The target is a recombinase family protein from an unclassified Streptomyces, and the chain used here may be only one domain of it. Recombinases are enzymes that cut DNA and rejoin it in new arrangements. The binder is a minibinder of 77 residues. Everything reported below about structure and binding was computed, not measured, and would need experiments to confirm it.

Target sequence: MQMRDECGQLELKPLLYGYMRVLSQMSEEEVRGVHARMEAYAQREGYVLASVFHEYAPETQWAFTELVDVVKRSAAHRVVVPALRDLGLSVPLQNALIVHLECVGGAHVVGLDEL

Starting binder sequence: MTPEEYVEKRKKELYEKVQKTDDPREILAAFLRFLSEVRAAYPNDPKMKRKIDKYAIYVQYMNAEDYRLFVEFIVTV

Here is the predicted structure of the unmutated complex.
Amino acid sequence: MQMRDECGQLELKPLLYGYMRVLSQMSEEEVRGVHARMEAYAQREGYVLASVFHEYAPETQWAFTELVDVVKRSAAHRVVVPALRDLGLSVPLQNALIVHLECVGGAHVVGLDEL
Amino acid sequence: MTPEEYVEKRKKELYEKVQKTDDPREILAAFLRFLSEVRAAYPNDPKMKRKIDKYAIYVQYMNAEDYRLFVEFIVTV
Repeated sequence: MQMRDECGQLELKPLLYGYMRVLSQMSEEEVRGVHARMEAYAQREGYVLASVFHEYAPETQWAFTELVDVVKRSAAHRVVVPALRDLGLSVPLQNALIVHLECVGGAHVVGLDEL
Repeated sequence: MTPEEYVEKRKKELYEKVQKTDDPREILAAFLRFLSEVRAAYPNDPKMKRKIDKYAIYVQYMNAEDYRLFVEFIVTV
């Protein structure tokens, strides 16, 4: 699965996917900062950060749909978000989507703001 | 008709209800009916039971936008 080892060694670390909402007012520096925090989390917890999905439009969930498909295929064990509200503005929706990811692929969702 | 075929029919009905109806009480009733039917269709699946029970709690507190967004995923049961 993880045949692309930047260190030149094959390591079978579990995969981590990121998901974040990118609002029109966010600077490129803010987006890069979130990516850096996700990468630091991955390194700290022993994951490979395989990809980060970006949701640009508030009224669609195109990136989340792709994340679900990837989690189903890759048996990823974890998804990281900057905050649970990136999944949706209401707590009931956040919780329902978290359960959905757990059920389709066994992926546990972690918010970086829950450090 | 198999239980799975019945559930597929109900997924389509739920999806259409959410698209056509603005009354959140009617939408909630449709979600809860659907969840009950799915649970009955898979009586020996503890993973499904846990998922359905949690969904039944969360849908009770959703607003109209939440239902519209969530229905896209609940139909992939």

The site on the target is built mostly from helical residues. Phe64, Val68, Pro92, Leu93, Ala96, Leu97, Val99, Cys103 and Val104 give it a largely hydrophobic character, while Gln61, Thr65, Asn95 and His100 add polar groups. Glu59 and Ser90 lie in loops.

The starting binder met this site with its third and fourth helices. From helix 3, Lys51, Lys54, Tyr55, Tyr58 and Tyr61 touched the target, and Met62 followed in the loop. From helix 4 came Asp66, which hydrogen-bonded to target Ser90, along with Leu69, Phe70 and Phe73. This design was the first baseline.

## Trial 1: phenylalanine 73 to tryptophan

Phe73, on helix 4, had the widest set of contacts in the baseline, lying against target Gln61, Phe64, Thr65, Leu97 and His100. The replacement kept an aromatic ring but made it larger.

The predicted binding call for phenylalanine 73 to tryptophan was a large loss, and the baseline stayed as it was. The model found no placement it could trust, so there were no new contacts to read. A likely reason is size: a spot that holds phenylalanine may not have room for the bulkier tryptophan.

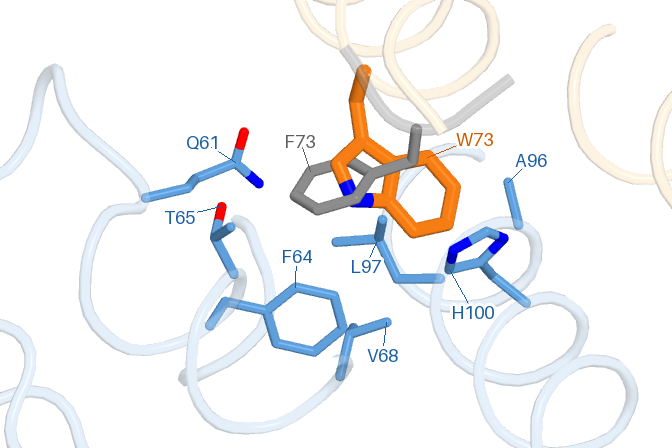
Close-up of phenylalanine 73 to tryptophan, laid onto the earlier design's pose, with the old side chain gray, the new one orange and target residues including Gln61, Phe64, Leu97 and His100 blue. Each close-up shows one of several predicted models, with close polar atoms joined by dashes; the text follows the consensus of the predictions, so the two can differ.

## Trial 2: tyrosine 55 to phenylalanine

Tyr55, on helix 3, lay against target Val99 and hydrogen-bonded to target His100. Phenylalanine has the same ring without the hydroxyl group.

The phenylalanine 55 variant was predicted to bind the target about equally, so the baseline did not change. Phe55 kept Val99, gained Ala96 and lost the hydrogen bond. The added hydrophobic contact may have made up for the lost polar one.

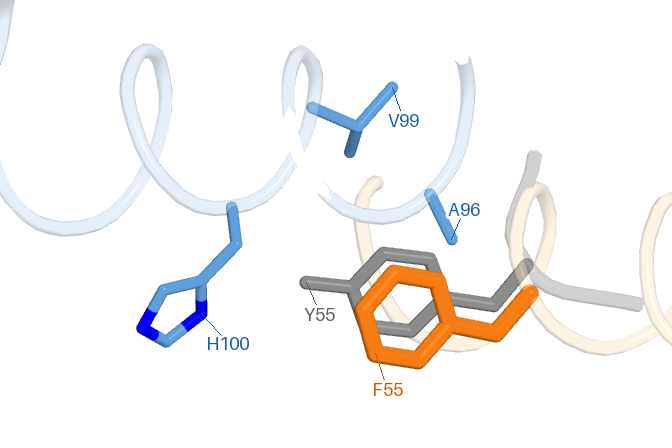
Close-up of tyrosine 55 to phenylalanine, with target residues Ala96, Val99 and His100.

## Trial 3: phenylalanine 70 to asparagine

Phe70, on helix 4, rested on target Ala96 and Leu97, both hydrophobic. Asparagine is smaller and polar.

On the matter of phenylalanine 70 to asparagine, predicted binding suffered badly, and the baseline was kept. No dependable pose emerged. Asparagine probably offers too little hydrophobic surface to replace the ring beside Ala96 and Leu97.

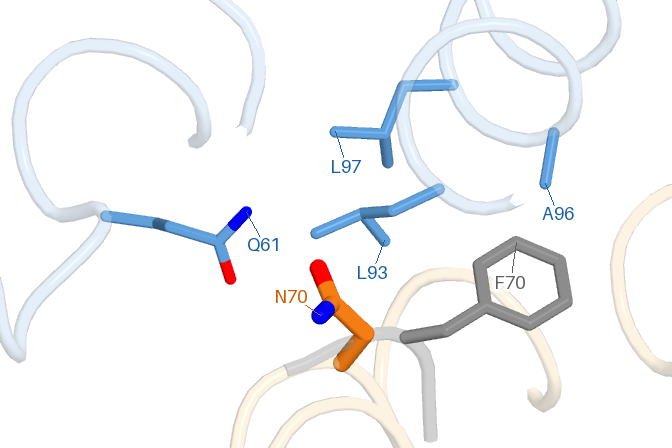
Close-up of phenylalanine 70 to asparagine, laid onto the earlier design's pose, with target residues Gln61, Leu93, Ala96 and Leu97.

## Trial 4: leucine 69 to phenylalanine

Leu69, on helix 4, touched target Gln61 and Leu93, one polar and one hydrophobic. The replacement put an aromatic ring there.

Phenylalanine 69 was predicted to render the binder less sticky toward the target, and the baseline stood. The model was not sure how this variant would sit. The larger ring may fit poorly in a place that had held leucine.

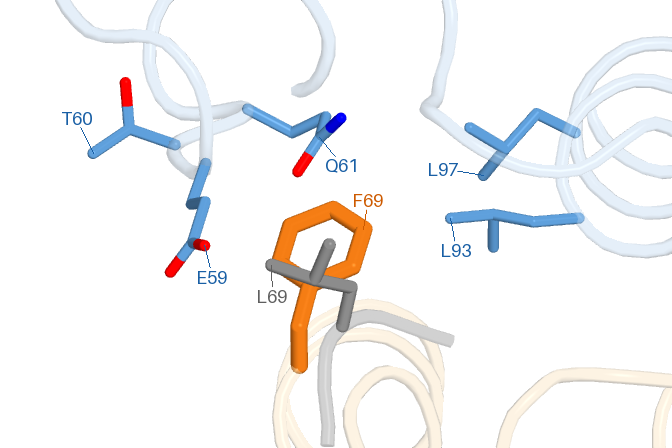
Close-up of leucine 69 to phenylalanine, with target residues including Glu59, Gln61 and Leu93.

## Trial 5: tyrosine 55 to lysine

This trial returned to Tyr55, with its packing against target Val99 and its hydrogen bond to His100. Lysine is long, flexible and positively charged.

So here is how the lysine 55 variant came out: it was predicted to bind the target far worse, and the baseline was unchanged. The prediction gave no reliable pose. A charged group is probably a poor match for the hydrophobic surface around Val99.

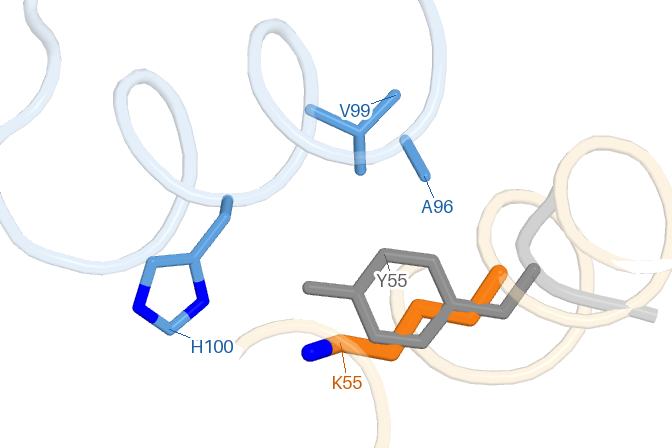
Close-up of tyrosine 55 to lysine, laid onto the earlier design's pose, with target residues Ala96, Val99 and His100.

## Trial 6: leucine 69 to methionine

Leu69 still touched target Gln61 and Leu93. Methionine is also hydrophobic, but longer and more flexible.

The predicted binding call for leucine 69 to methionine was a large loss, and the baseline held. Again no trustworthy placement was found. The change is mild, and the contacts do not explain so large a drop.

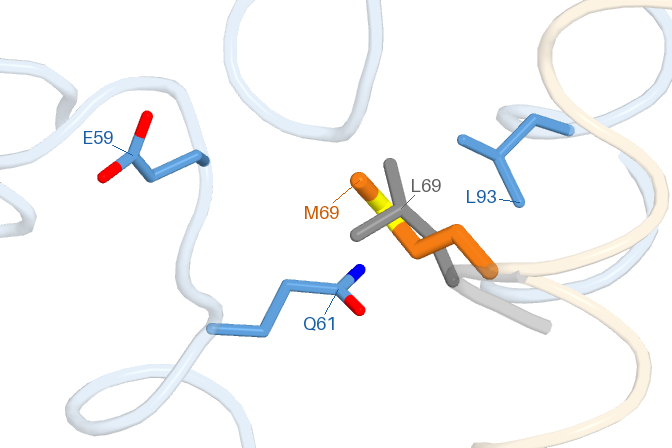
Close-up of leucine 69 to methionine, laid onto the earlier design's pose, with target residues Glu59, Gln61 and Leu93.

## Trial 7: lysine 54 to isoleucine

Lys54, on helix 3, lay along target Val99. Isoleucine is shorter, uncharged and hydrophobic, which on paper might seem to suit a valine.

The isoleucine 54 variant was predicted to bind the target much worse, so Lys54 remained in the baseline. The model could not settle on a pose. Nothing in the old contact with Val99 accounts for the result.

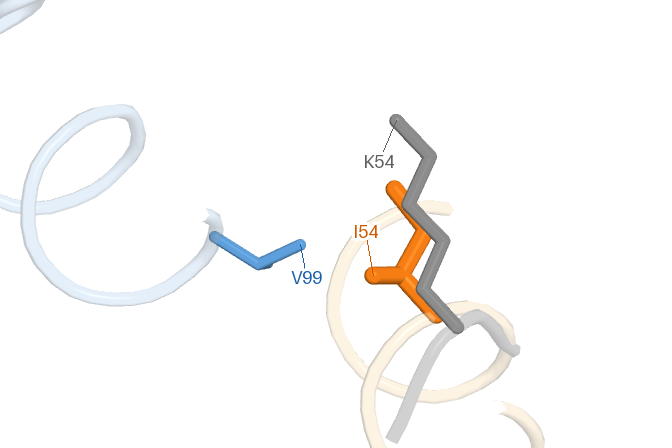
Close-up of lysine 54 to isoleucine, laid onto the earlier design's pose, with target residue Val99.

## Trial 8: leucine 69 to threonine

At position 69, beside target Gln61 and Leu93, leucine now gave way to threonine, which is smaller and carries a hydroxyl group.

On the matter of leucine 69 to threonine, predicted binding suffered severely, and the baseline was retained. No convincing interface formed. The short side chain probably gives up much of the surface that leucine offered.

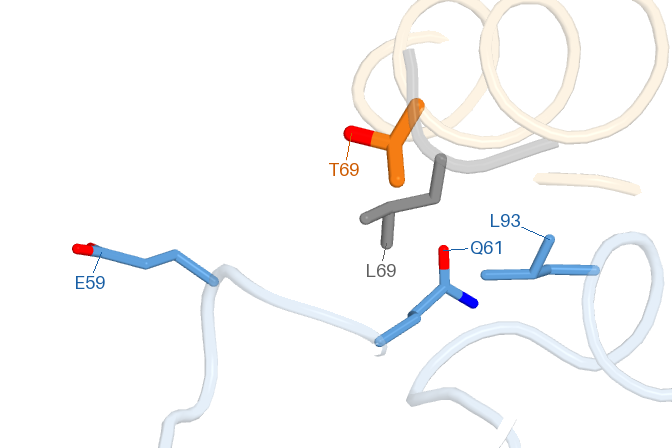
Close-up of leucine 69 to threonine, laid onto the earlier design's pose, with target residues Glu59, Gln61 and Leu93.

## Trial 9: phenylalanine 70 to arginine

Phe70 still covered target Ala96 and Leu97. Arginine is long, like lysine, and positively charged.

Arginine 70 was predicted to render the binder far less sticky toward the target, and the baseline did not move. The variant had no dependable pose. As with asparagine here, the likely problem is a polar group in place of a hydrophobic ring.

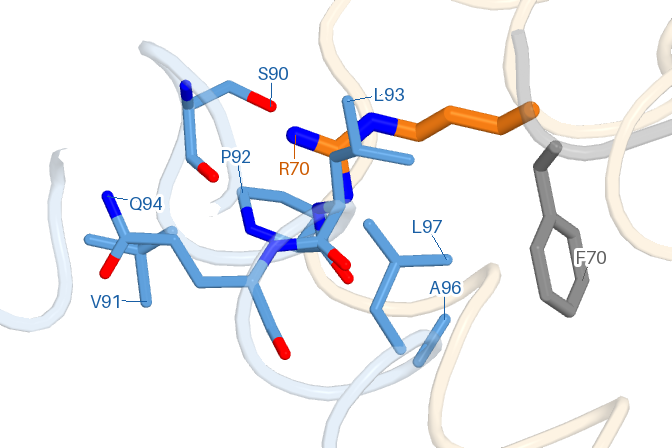
Close-up of phenylalanine 70 to arginine, laid onto the earlier design's pose, with target residues including Ser90, Leu93, Ala96 and Leu97.

## Trial 10: tyrosine 55 to leucine

Tyr55, touching target Val99 and hydrogen-bonded to His100, was replaced by leucine, which is hydrophobic and has no ring.

So here is how the leucine 55 variant came out: it was predicted to bind the target better, and it became the new baseline. Leu55 touched Ala96 and Val99, while binder Lys51 lost its contact with Val99. A hydrophobic side chain plausibly suits these two neighbors. Phe55 had reached the same pair without a gain, however, so the contacts alone do not show why leucine did better.

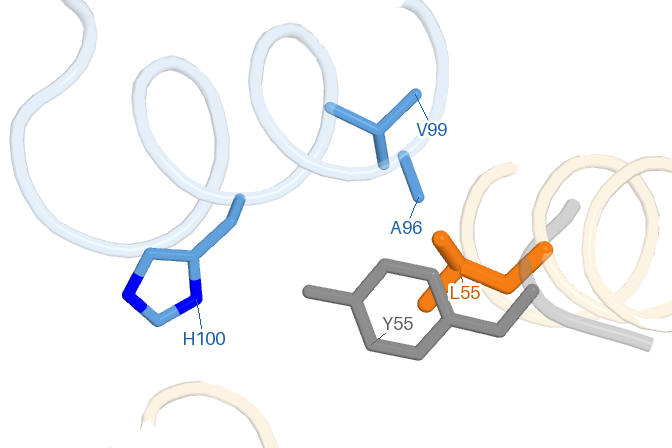
Close-up of tyrosine 55 to leucine, with target residues Ala96, Val99 and His100.

## Trial 11: tyrosine 58 to isoleucine

With Leu55 in place, attention moved along helix 3 to Tyr58, which touched target Asn95 and Ala96. Isoleucine is smaller and has no hydroxyl group.

The predicted binding call for tyrosine 58 to isoleucine was a gain, and Ile58 joined Leu55 in the baseline. Ile58 kept both contacts and added Pro92. Elsewhere, Met62 lost Leu93 and Val77 lost His100. The compact hydrophobic side chain probably suits Pro92 and Ala96.

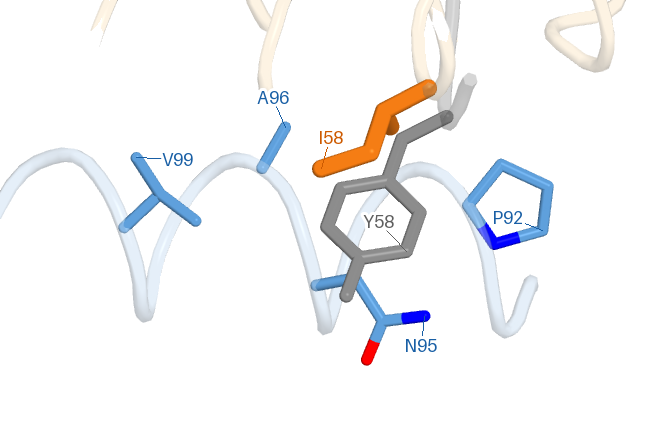
Close-up of tyrosine 58 to isoleucine, with target residues Pro92, Asn95, Ala96 and Val99.

## Trial 12: lysine 51 to leucine

In this baseline Lys51, on helix 3, touched target Cys103. Leucine removed the charge and shortened the side chain.

The leucine 51 variant was predicted to bind the target far worse, so Lys51 stayed. No pose could be relied on. The single contact with Cys103 does not explain the size of the loss.

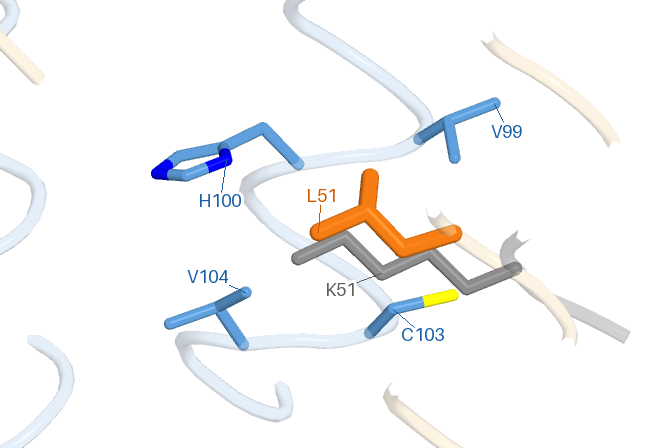
Close-up of lysine 51 to leucine, with target residues Val99, His100, Cys103 and Val104.

## Trial 13: lysine 47 to valine

Lys47, one turn earlier on helix 3, also touched target Cys103. Valine is much shorter and uncharged.

On the matter of lysine 47 to valine, predicted binding was essentially unaffected, and the baseline kept its lysine. Val47 made no lasting contact with the target. The contact with Cys103 from this position therefore seems to contribute little.

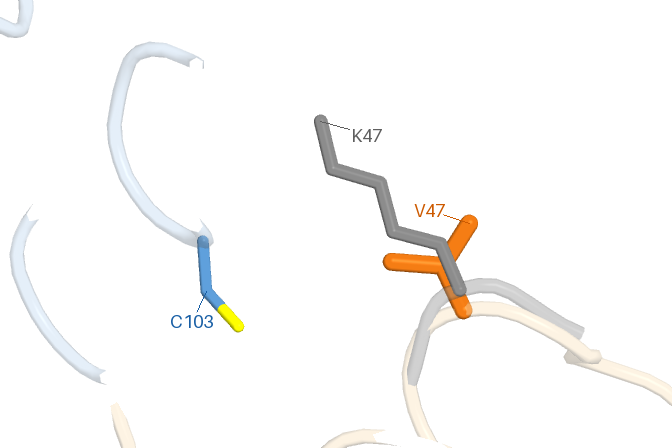
Close-up of lysine 47 to valine, with target residue Cys103.

## Trial 14: leucine 69 to glutamine

Leu69 still touched target Gln61 and Leu93. Glutamine is longer than threonine and ends in a polar amide.

Glutamine 69 was predicted to render the binder stickier toward the target, and it was carried forward with Leu55 and Ile58. Gln69 kept Leu93, touched Glu59 and hydrogen-bonded to Gln61. A likely reason is that it pairs reach with polarity: threonine is shorter, and phenylalanine and methionine lack the amide. Those three were tried in an earlier baseline, so the comparison is not exact.

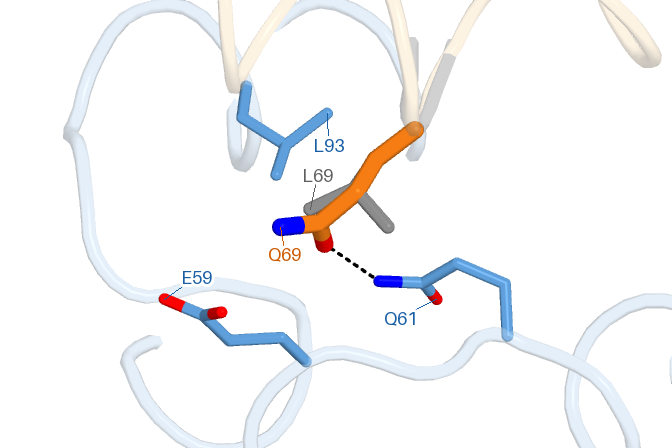
Close-up of leucine 69 to glutamine, with target residues Glu59, Gln61 and Leu93.

## Trial 15: threonine 76 to asparagine

Thr76, near the end of helix 4, touched target His100. Asparagine is slightly larger and also polar.

So here is how the asparagine 76 variant came out: it was predicted to bind the target about the same, and Thr76 was kept. Asn76 made only faint contact with Trp62 and Thr65. Val77 gained Thr65 and His100, but Asp66 lost Leu93, and Phe73 lost Gln61 and Thr65. These gains and losses may roughly cancel.

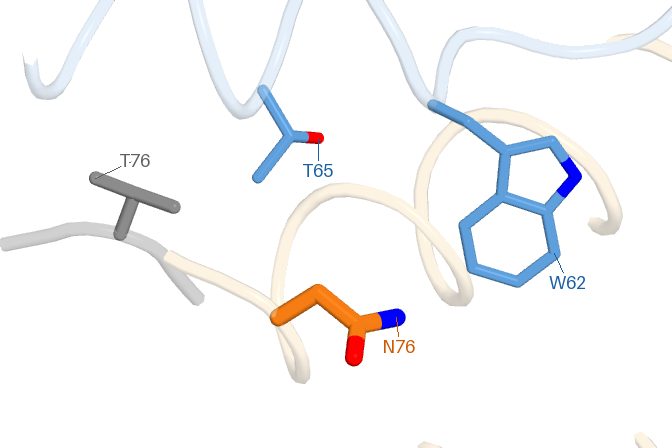
Close-up of threonine 76 to asparagine, with the old binder laid onto the new pose and target residues Trp62 and Thr65.

## Trial 16: valine 77 to glutamine

Val77, the binder's last residue, had no lasting contact with the target in the baseline. Glutamine is longer and polar.

The predicted binding call for valine 77 to glutamine was a gain, and Gln77 entered the baseline. It packed against target His100 and hydrogen-bonded to it. Thr76 gained a hydrogen bond to Thr65 but lost its packing on His100, and the backbone of Phe73 lost a hydrogen bond to His100. The longer polar side chain probably helps by reaching polar His100.

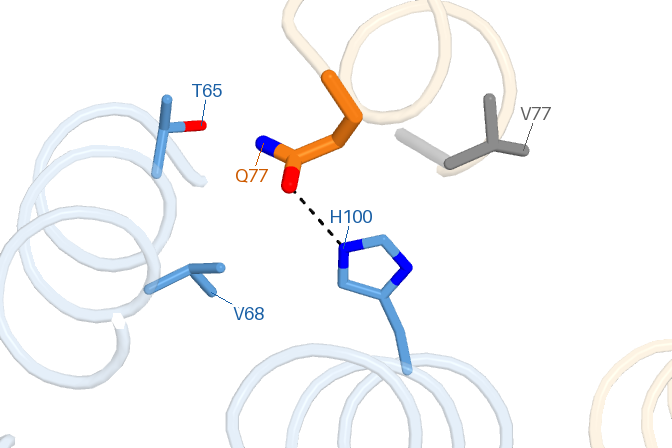
Close-up of valine 77 to glutamine, with the old binder laid onto the new pose and target residues Thr65, Val68 and His100.

## The overall best

The best design combined leucine 55, isoleucine 58, glutamine 69 and glutamine 77. It was predicted to bind far better than the starting binder, with a confidently modelled interface.

Best binder sequence: MTPEEYVEKRKKELYEKVQKTDDPREILAAFLRFLSEVRAAYPNDPKMKRKIDKLAIIVQYMNAEDYRQFVEFIVTQ

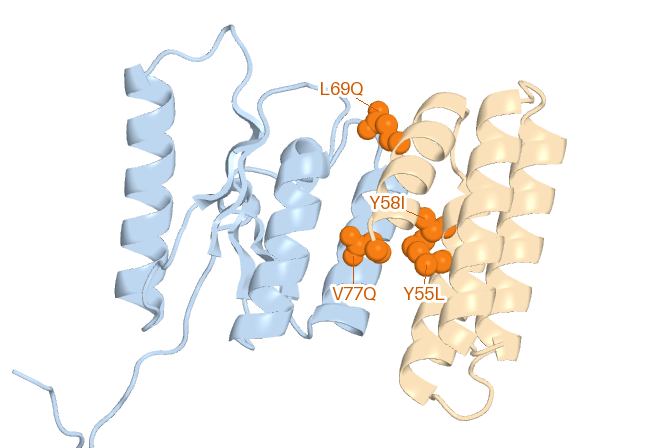
The whole complex, with the target pale blue, the binder pale orange and the side chains that differ from the start shown as orange spheres.

## What this target wants from a binder

The predictions favor a hydrophobic core flanked by well-placed polar groups. On helix 3, position 55 favors leucine beside target Ala96 and Val99; phenylalanine only matched tyrosine, and lysine did much worse. Position 58 favors isoleucine over tyrosine, beside Pro92, Asn95 and Ala96. On helix 4, the predictions favor keeping phenylalanine at 70, against Leu93, Ala96 and Leu97, where both polar replacements failed badly. They also favor it at 73, where tryptophan, the only alternative tried, did much worse.

Polar side chains paid off in the model where they had a polar partner. Glutamine at 69 met Gln61, and glutamine at 77 met His100. Polarity alone was not enough, since threonine at 69 did far worse than leucine.

Lysines 51 and 54 are best kept, although the reason is uncertain. In the best design, Lys51 hydrogen-bonded to His100 and touched Cys103 and Val104, while Lys54 still lay against Val99. Positions 47 and 76 look more tolerant, each judged from one replacement. Asp66, with its hydrogen bond to Ser90, was never varied, nor was Glu65, whose negative charge sits near that of target Glu59 and may be worth testing.

The main things to avoid are charge at 55, polar or charged groups at 70, and extra bulk at 73.